The target is a phage tail assembly protein from Pseudomonadaceae, possibly just one domain of it.

Target sequence: MAEPLSFTLKFPFKNAAGDTISKLPIKRLKRKDISAAQTHTKDEAAMEDILVAKLLGITIEDLVEFDIADSKLATEVLREMANGGDLAAVLGRGAVAGAEAAAV

Starting nanobody, numbered sequentially along the chain: QVQLVESGGGLVQAGGSLRLSCGASGTDLSENSVGWYRQASGKQRELVASILISDITNYADSVKGRFTISRDNAKNTVYLQMNSLKPEDTAVYYCKALDPFSPGGEEYWGQGTQVTVSS

Structure prediction before any mutation:
């Protein structure tokens, strides 16, 4: 069986509920998720945030506390998912960069 | 300085096609959500189509199936392919880019390009 993919934050944080947000399982989105977001709002930024939060299984309140580096990578994961691309490759690029920083 | 420049507008007969381009300098459109808006004489500006940073697309009901928004990141350009044009599509078309990661959520607009569809 393929390993479940997860998103690891470069800059973990503790949310308002006291939970540490550091590693999140990735959920693939379906057409119904996109349609629901499009019905909820016509604001492009809000729509994209809804979809990123769904992909990561978190609330919008948690997502807005992300470092922008983590926000950008999470949005890239959504792009790769929407295009049928290799999510492991996108996540590996982020992980390789983090691992190199930790090794130095 | 961020600049968006629309091109590809003009006069076309009903049923015809046009392709609008929005080229950018001073910002990377792959990191922006980009929308095409139009404003007919005497009317409010309305969203026609948008493409999110994630490449998810949205369309106004009046243009679904006729218009296609696309992005070419190598050319830093967003396109609007307009097919089966109707006189009701006559308007000035504007490109908008939104960078949600910049401080204050920077929003940029082009000068617009005229599209006129004759009967």

All structures and effects here come from a prediction model, so real binding may differ.

The first mutant is S33->R + F101->Y. The nanobody's S33 only grazes the target's E44, while F101 in CDR3 rests against the target's I68, S71 and K72. Computed binding goes down sharply, and the model cannot place the mutant reliably. Arginine's bulk or tyrosine's extra hydroxyl may not fit, but the two effects can't be separated.

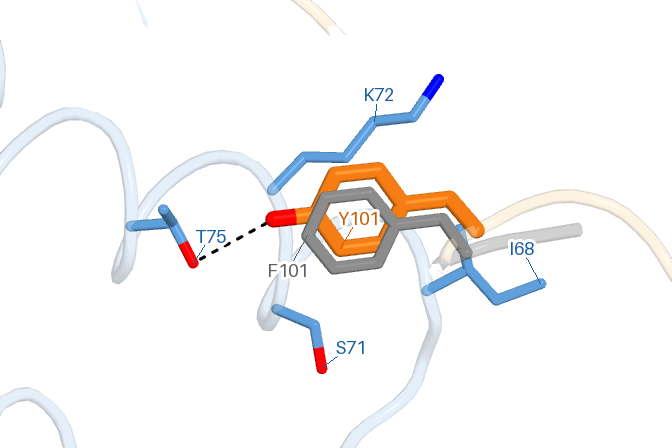
F101->Y beside target I68, S71, K72 and T75, with the old side chain gray, the new one orange and target residues blue. Only one of the repeated predictions is pictured each time, with dashes for its possible hydrogen bonds; the text follows the consensus of the predictions, so the two can differ.

Next is S30->L + I53->D. The backbone of S30 in CDR1 hydrogen bonds to target R79. I53 in CDR2 lies against target T75 and bonds to E48 through its backbone. The mutant ranks far lower, with no dependable bound structure. One plausible cause is that aspartate replaces a hydrophobic contact with a negative charge near the acidic E48.

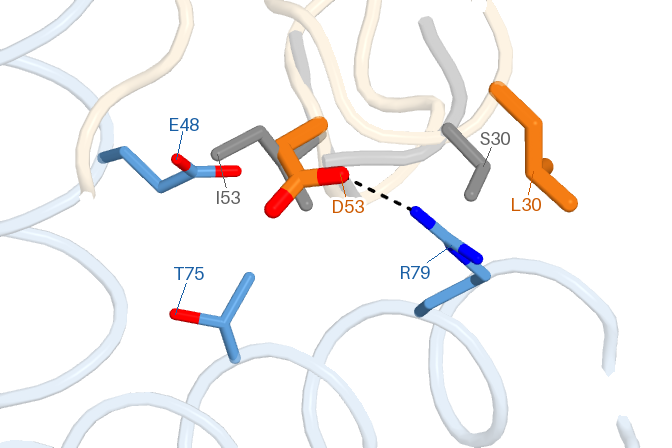
I53->D and S30->L with target E48, T75 and R79.

L52->S + D55->S changes two CDR2 residues. L52 sits against target E44, M47 and E48, and D55 leans on target R79 while hydrogen bonding to N83. The pair is computed to be very unfavorable, and its placement is uncertain. Serine is probably too short to replace leucine's packing, and it lacks aspartate's charge beside R79.

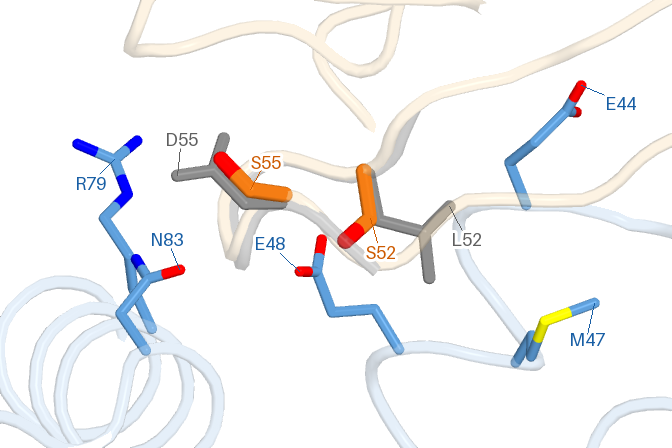
L52->S and D55->S overlaid on the baseline pose, with target E44, M47, E48, R79 and N83.

N32->L + E106->R alters a CDR1 and a CDR3 residue, neither in steady contact with the target. This mutant ranks higher and becomes the baseline. The new side chains make no lasting contact either, so the interface doesn't explain the gain. An effect on loop shape or overall charge is possible.

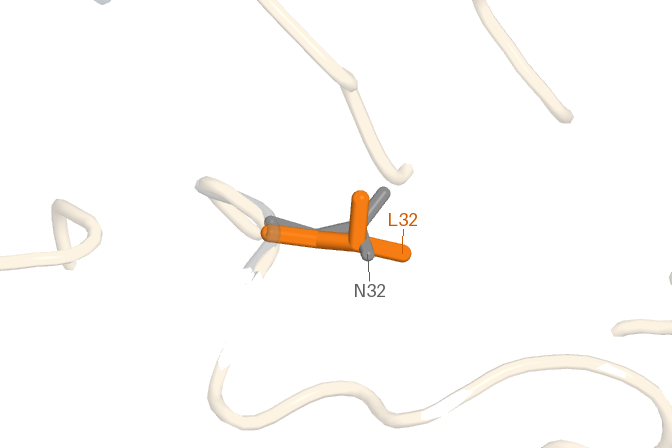
N32->L, with no target residue near enough to draw.

In L52->I + F101->K, the leucine being replaced touches target E44, M47 and E48, and the phenylalanine touches target S71 and K72. Computed binding drops steeply, leaving no trustworthy pose. Lysine would trade an aromatic ring for a positive charge next to K72, and isoleucine's earlier branch may also fit poorly.

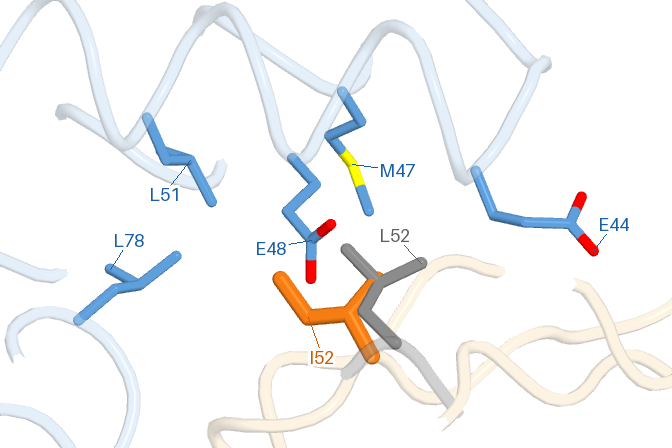
L52->I among target E44, M47, E48, L51 and L78.

S30->D + I53->L involves two residues whose backbones bond to target R79, with I53 also bonding to E48 and touching T75. It ranks well below the baseline, and the model finds no convincing complex. Leucine keeps the hydrophobic character, so either exact shape matters at 53 or aspartate disturbs the loop at 30.

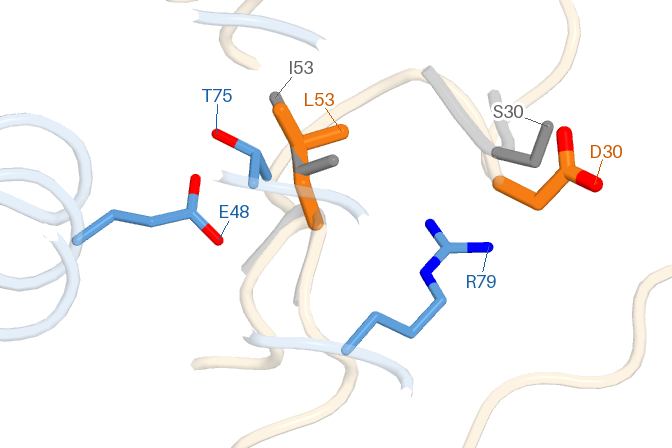
I53->L and S30->D near target E48, T75 and R79.

Then comes S50->E + S54->D, both in CDR2. S50 touches target E44. S54 hydrogen bonds to target E48 through both backbone and side chain, and nestles against L78 and R79. The change is computed to be strongly unfavorable, with no clear docking position. Aspartate at 54 would put a carboxylate where a hydroxyl donates to E48, a likely source of trouble.

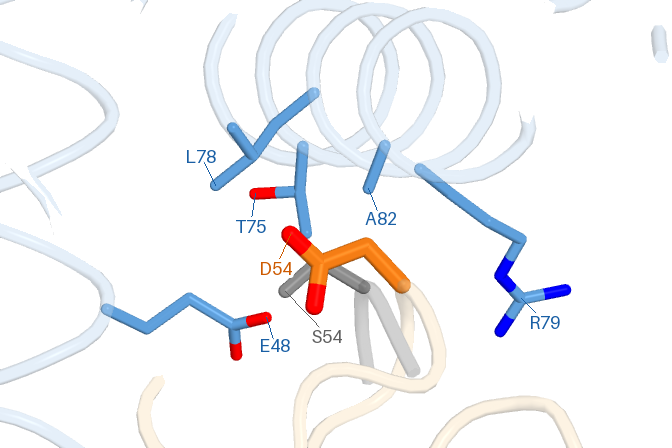
S54->D overlaid on the baseline pose, with target E48, T75, L78, R79 and A82.

D55->H + L98->M replaces the aspartate that meets target R79 and N83, along with a CDR3 leucine touching target A45. The mutant ranks much lower and cannot be placed with confidence. Losing the negative charge near R79 may be responsible, though methionine could contribute.

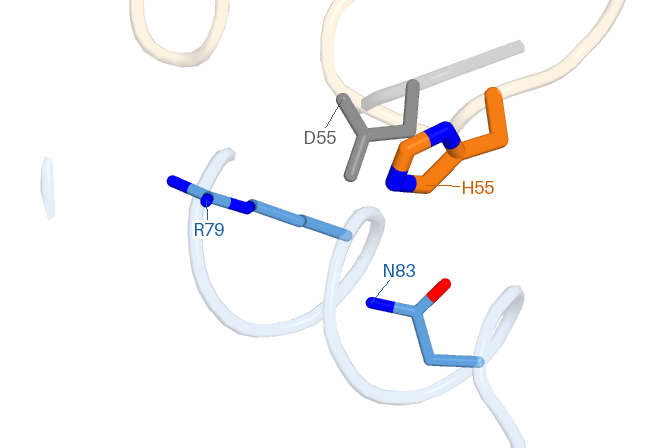
D55->H next to target R79 and N83.

I53->V + S54->V changes neighbors that both bond to target E48 and between them touch T75, L78 and R79. Computed binding goes far down, and the bound geometry is unresolved. Valine at 54 has no hydroxyl for E48, and at 53 it presumably offers T75 less surface.

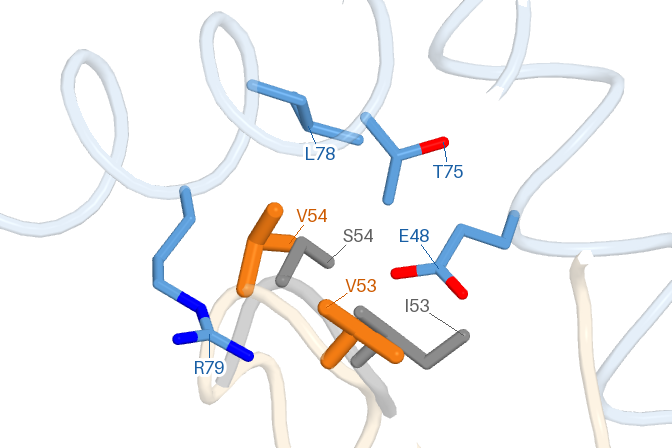
S54->V and I53->V overlaid on the baseline pose, with target E48, T75, L78 and R79.

With G35->R + I53->K, the glycine has no steady target contact, while the isoleucine touches target T75 and makes backbone bonds to E48 and R79. The result ranks far lower, without a reliable pose. Lysine may be repelled by R79, and arginine may crowd the nanobody's own residues where glycine took up almost no room.

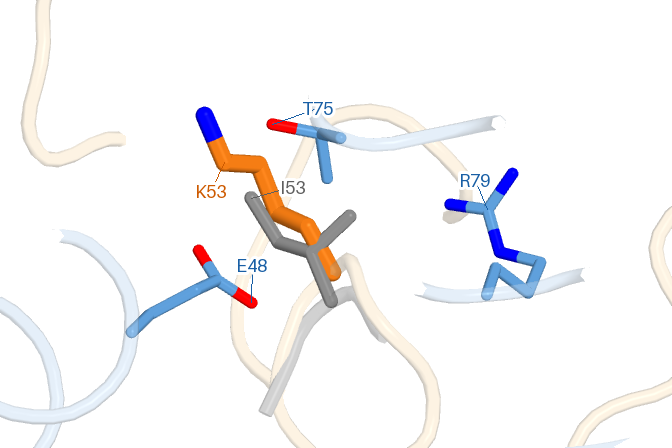
I53->K with target E48, T75 and R79.

L98->Q + F101->W stays within CDR3, where L98 touches target A45 and F101 touches target S71 and K72. Computed binding falls by a wide margin. Q98 only brushes target D43, E44 and A45, while W101 lies against I68, K72 and T75. In CDR2, I56 gains a contact with target L51, but D55 loses both R79 and N83. The larger ring may shift the nanobody enough to pull that edge away.

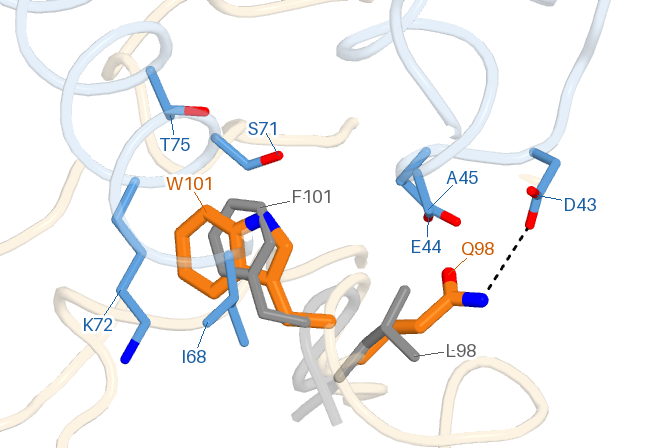
F101->W and L98->Q with target D43, E44, A45, I68, S71, K72 and T75.

S30->T + L98->W enlarges the serine whose backbone bonds to target R79 and the leucine beside target A45. This is computed to be highly unfavorable, and no credible complex emerges. Tryptophan may be too big for the space, although threonine can't be ruled out as the cause.

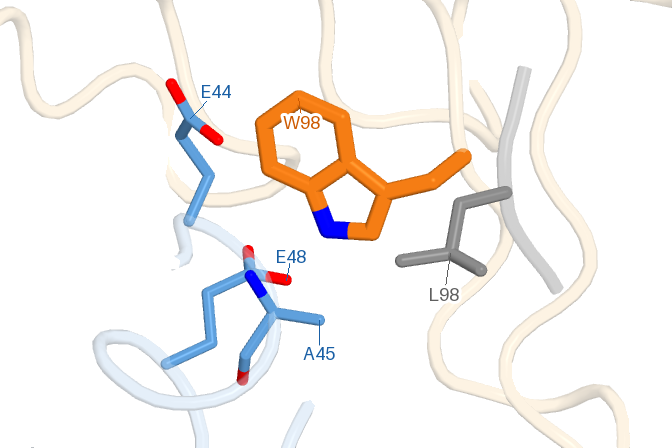
L98->W near target E44, A45 and E48.

In S54->Y + P100->M, the serine bonds to target E48 and touches L78 and R79, whereas the CDR3 proline just skims target A45. The mutant ranks far below the baseline, with its position undetermined. A tyrosine ring probably cannot fit where serine tucks against the target's helices.

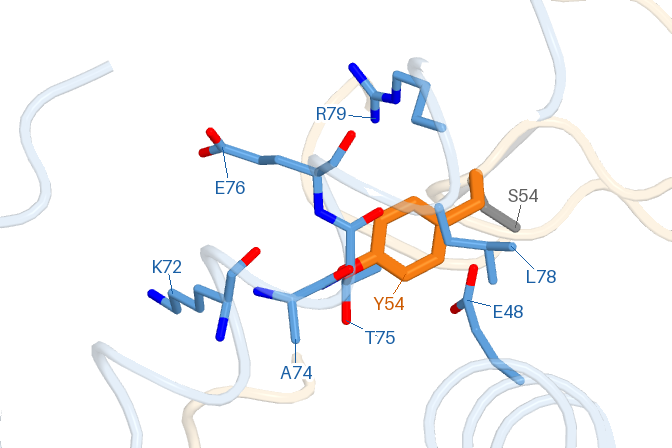
S54->Y overlaid on the baseline pose, with target E48, T75, L78, R79 and nearby residues.

D28->T + P100->K pairs a CDR1 aspartate that has no steady target contact with the proline skimming target A45. Computed binding goes up, and both mutations join the baseline. K100 lies along target A45, forms salt bridges with E48 and D49, and hydrogen bonds to T75, while T28 makes no regular contact. A long, positive side chain suits this acidic patch and is the likelier source of the gain, though it isn't tested alone.

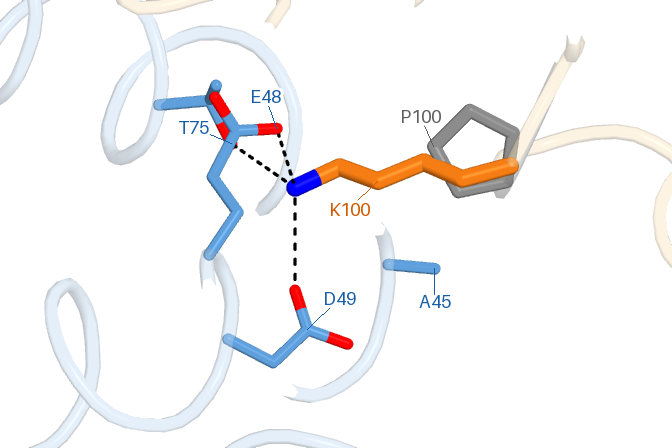
P100->K with target A45, E48, D49 and T75.

Next, S50->R + F101->N. In this baseline S50 hydrogen bonds to target E44, and F101 covers target I68, S71 and K72. The mutant ranks much lower. R50 makes a salt bridge with E44 and bonds to the backbone of target K42, but N101 hardly reaches the ring's former partners. The nanobody's N58 also loses target Q38 and M47, and K100 loses T75. The new salt bridge apparently cannot make up for losses elsewhere.

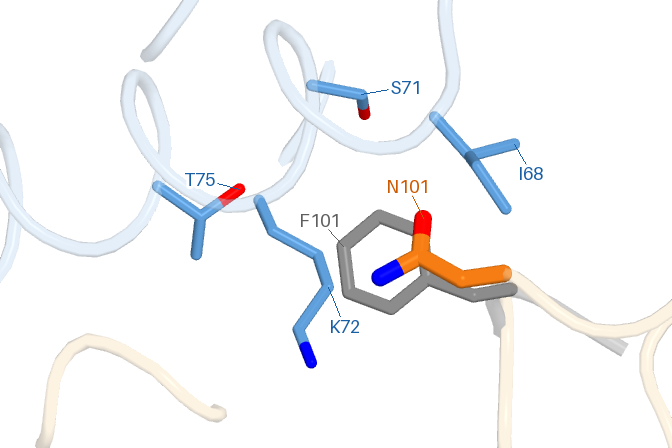
F101->N beside target I68, S71, K72 and T75.

S50->D + L98->H changes the serine bonded to target E44 and a leucine now only lightly touching E44 and A45. The combination is computed to be favorable and becomes the baseline. H98 presses against E44 and hydrogen bonds to it, and the nanobody's S33 now touches it too, though K100 gives up its bond to target T75. D50 puts a negative charge close to E44, which would normally cost something. The histidine's bond may outweigh that, or D50 may help arrange its neighbors.

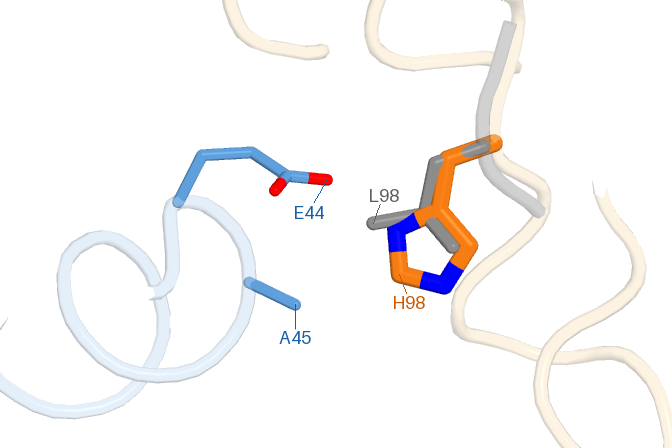
L98->H with target E44 and A45.

E31->K + D50->S reverses the charge of a CDR1 glutamate, which bridged to target K72 at the start but has no steady contact now, and restores the serine near target E44. Computed binding goes down substantially. S50 regains its bond to E44, but the nanobody's S33 and H98 lose theirs. L52 picks up target M47, and K31 makes no lasting contact. D50 may therefore support the bonds around E44, or K31 may be unwelcome near K72.

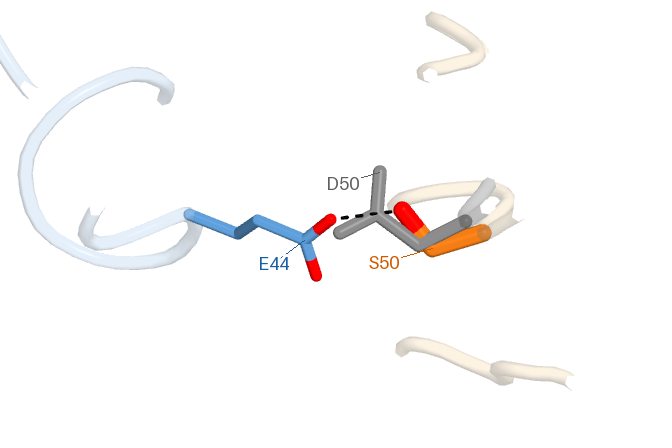
D50->S next to target E44.

D50->E + D55->K replaces one aspartate close to target E44 and another that contacts target R79 and N83. It is computed to be very unfavorable, and the model settles on no pose. Lysine would face a like charge in R79, and the longer glutamate could push its charge nearer to E44.

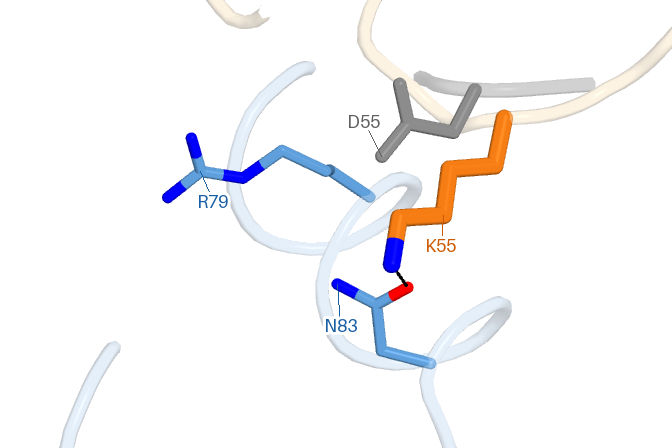
D55->K with target R79 and N83.

In S54->T + T57->V, the serine bonds to target E48 and fits against L78 and R79, while the CDR2 threonine only grazes target Q38. The mutant ranks far lower, with no reliable placement. Threonine keeps the hydroxyl, so even an added methyl may be too much at 54, unless the polarity lost at 57 is to blame.

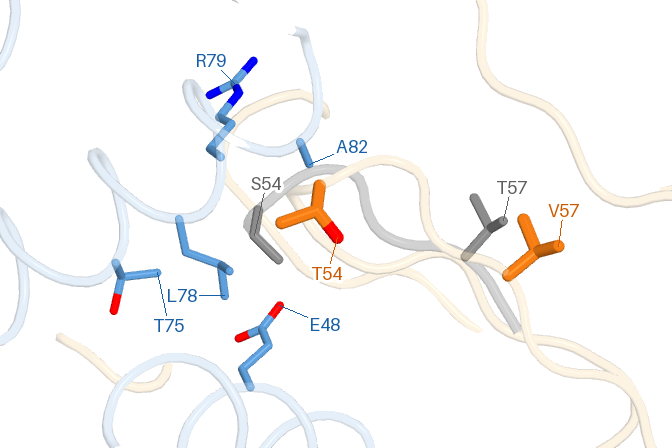
S54->T and T57->V with target E48, T75, L78, R79 and A82.

The best design overall carries D28->T + N32->L + S50->D + L98->H + P100->K + E106->R. It ranks far higher than the start, and its interface is predicted with confidence.

Final sequence: QVQLVESGGGLVQAGGSLRLSCGASGTTLSELSVGWYRQASGKQRELVADILISDITNYADSVKGRFTISRDNAKNTVYLQMNSLKPEDTAVYYCKAHDKFSPGGREYWGQGTQVTVSS

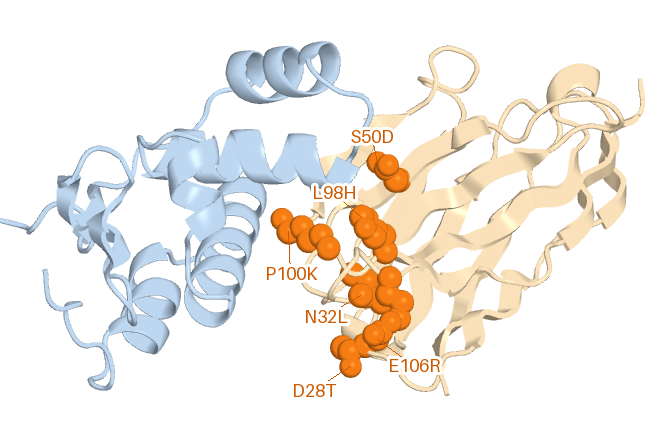
The whole final complex, with the target pale blue, the nanobody pale orange and the mutated side chains as orange spheres.

On this helical site, the predictions favor keeping the core of CDR2. That means hydrophobic L52, I53 and I56 against target E44, T75, I34 and L78, a small hydroxyl at 54 for target E48, aspartate at 55 by target R79 and N83, and N58 for target Q38 and M47. They also favor keeping S30, with its backbone bond to target R79, and phenylalanine at 101 against target S71 and K72.

The gains computed at the interface center on the target's acidic patch: lysine at 100 for E48 and D49, and histidine at 98, accompanied by D50 and S33, around E44. The predictions disfavor bulk or negative charge at 54, positive charge facing target R79 or K72, and even conservative swaps at 52 to 54 and 101. Every mutant carries two mutations, so these preferences for single positions remain inferences.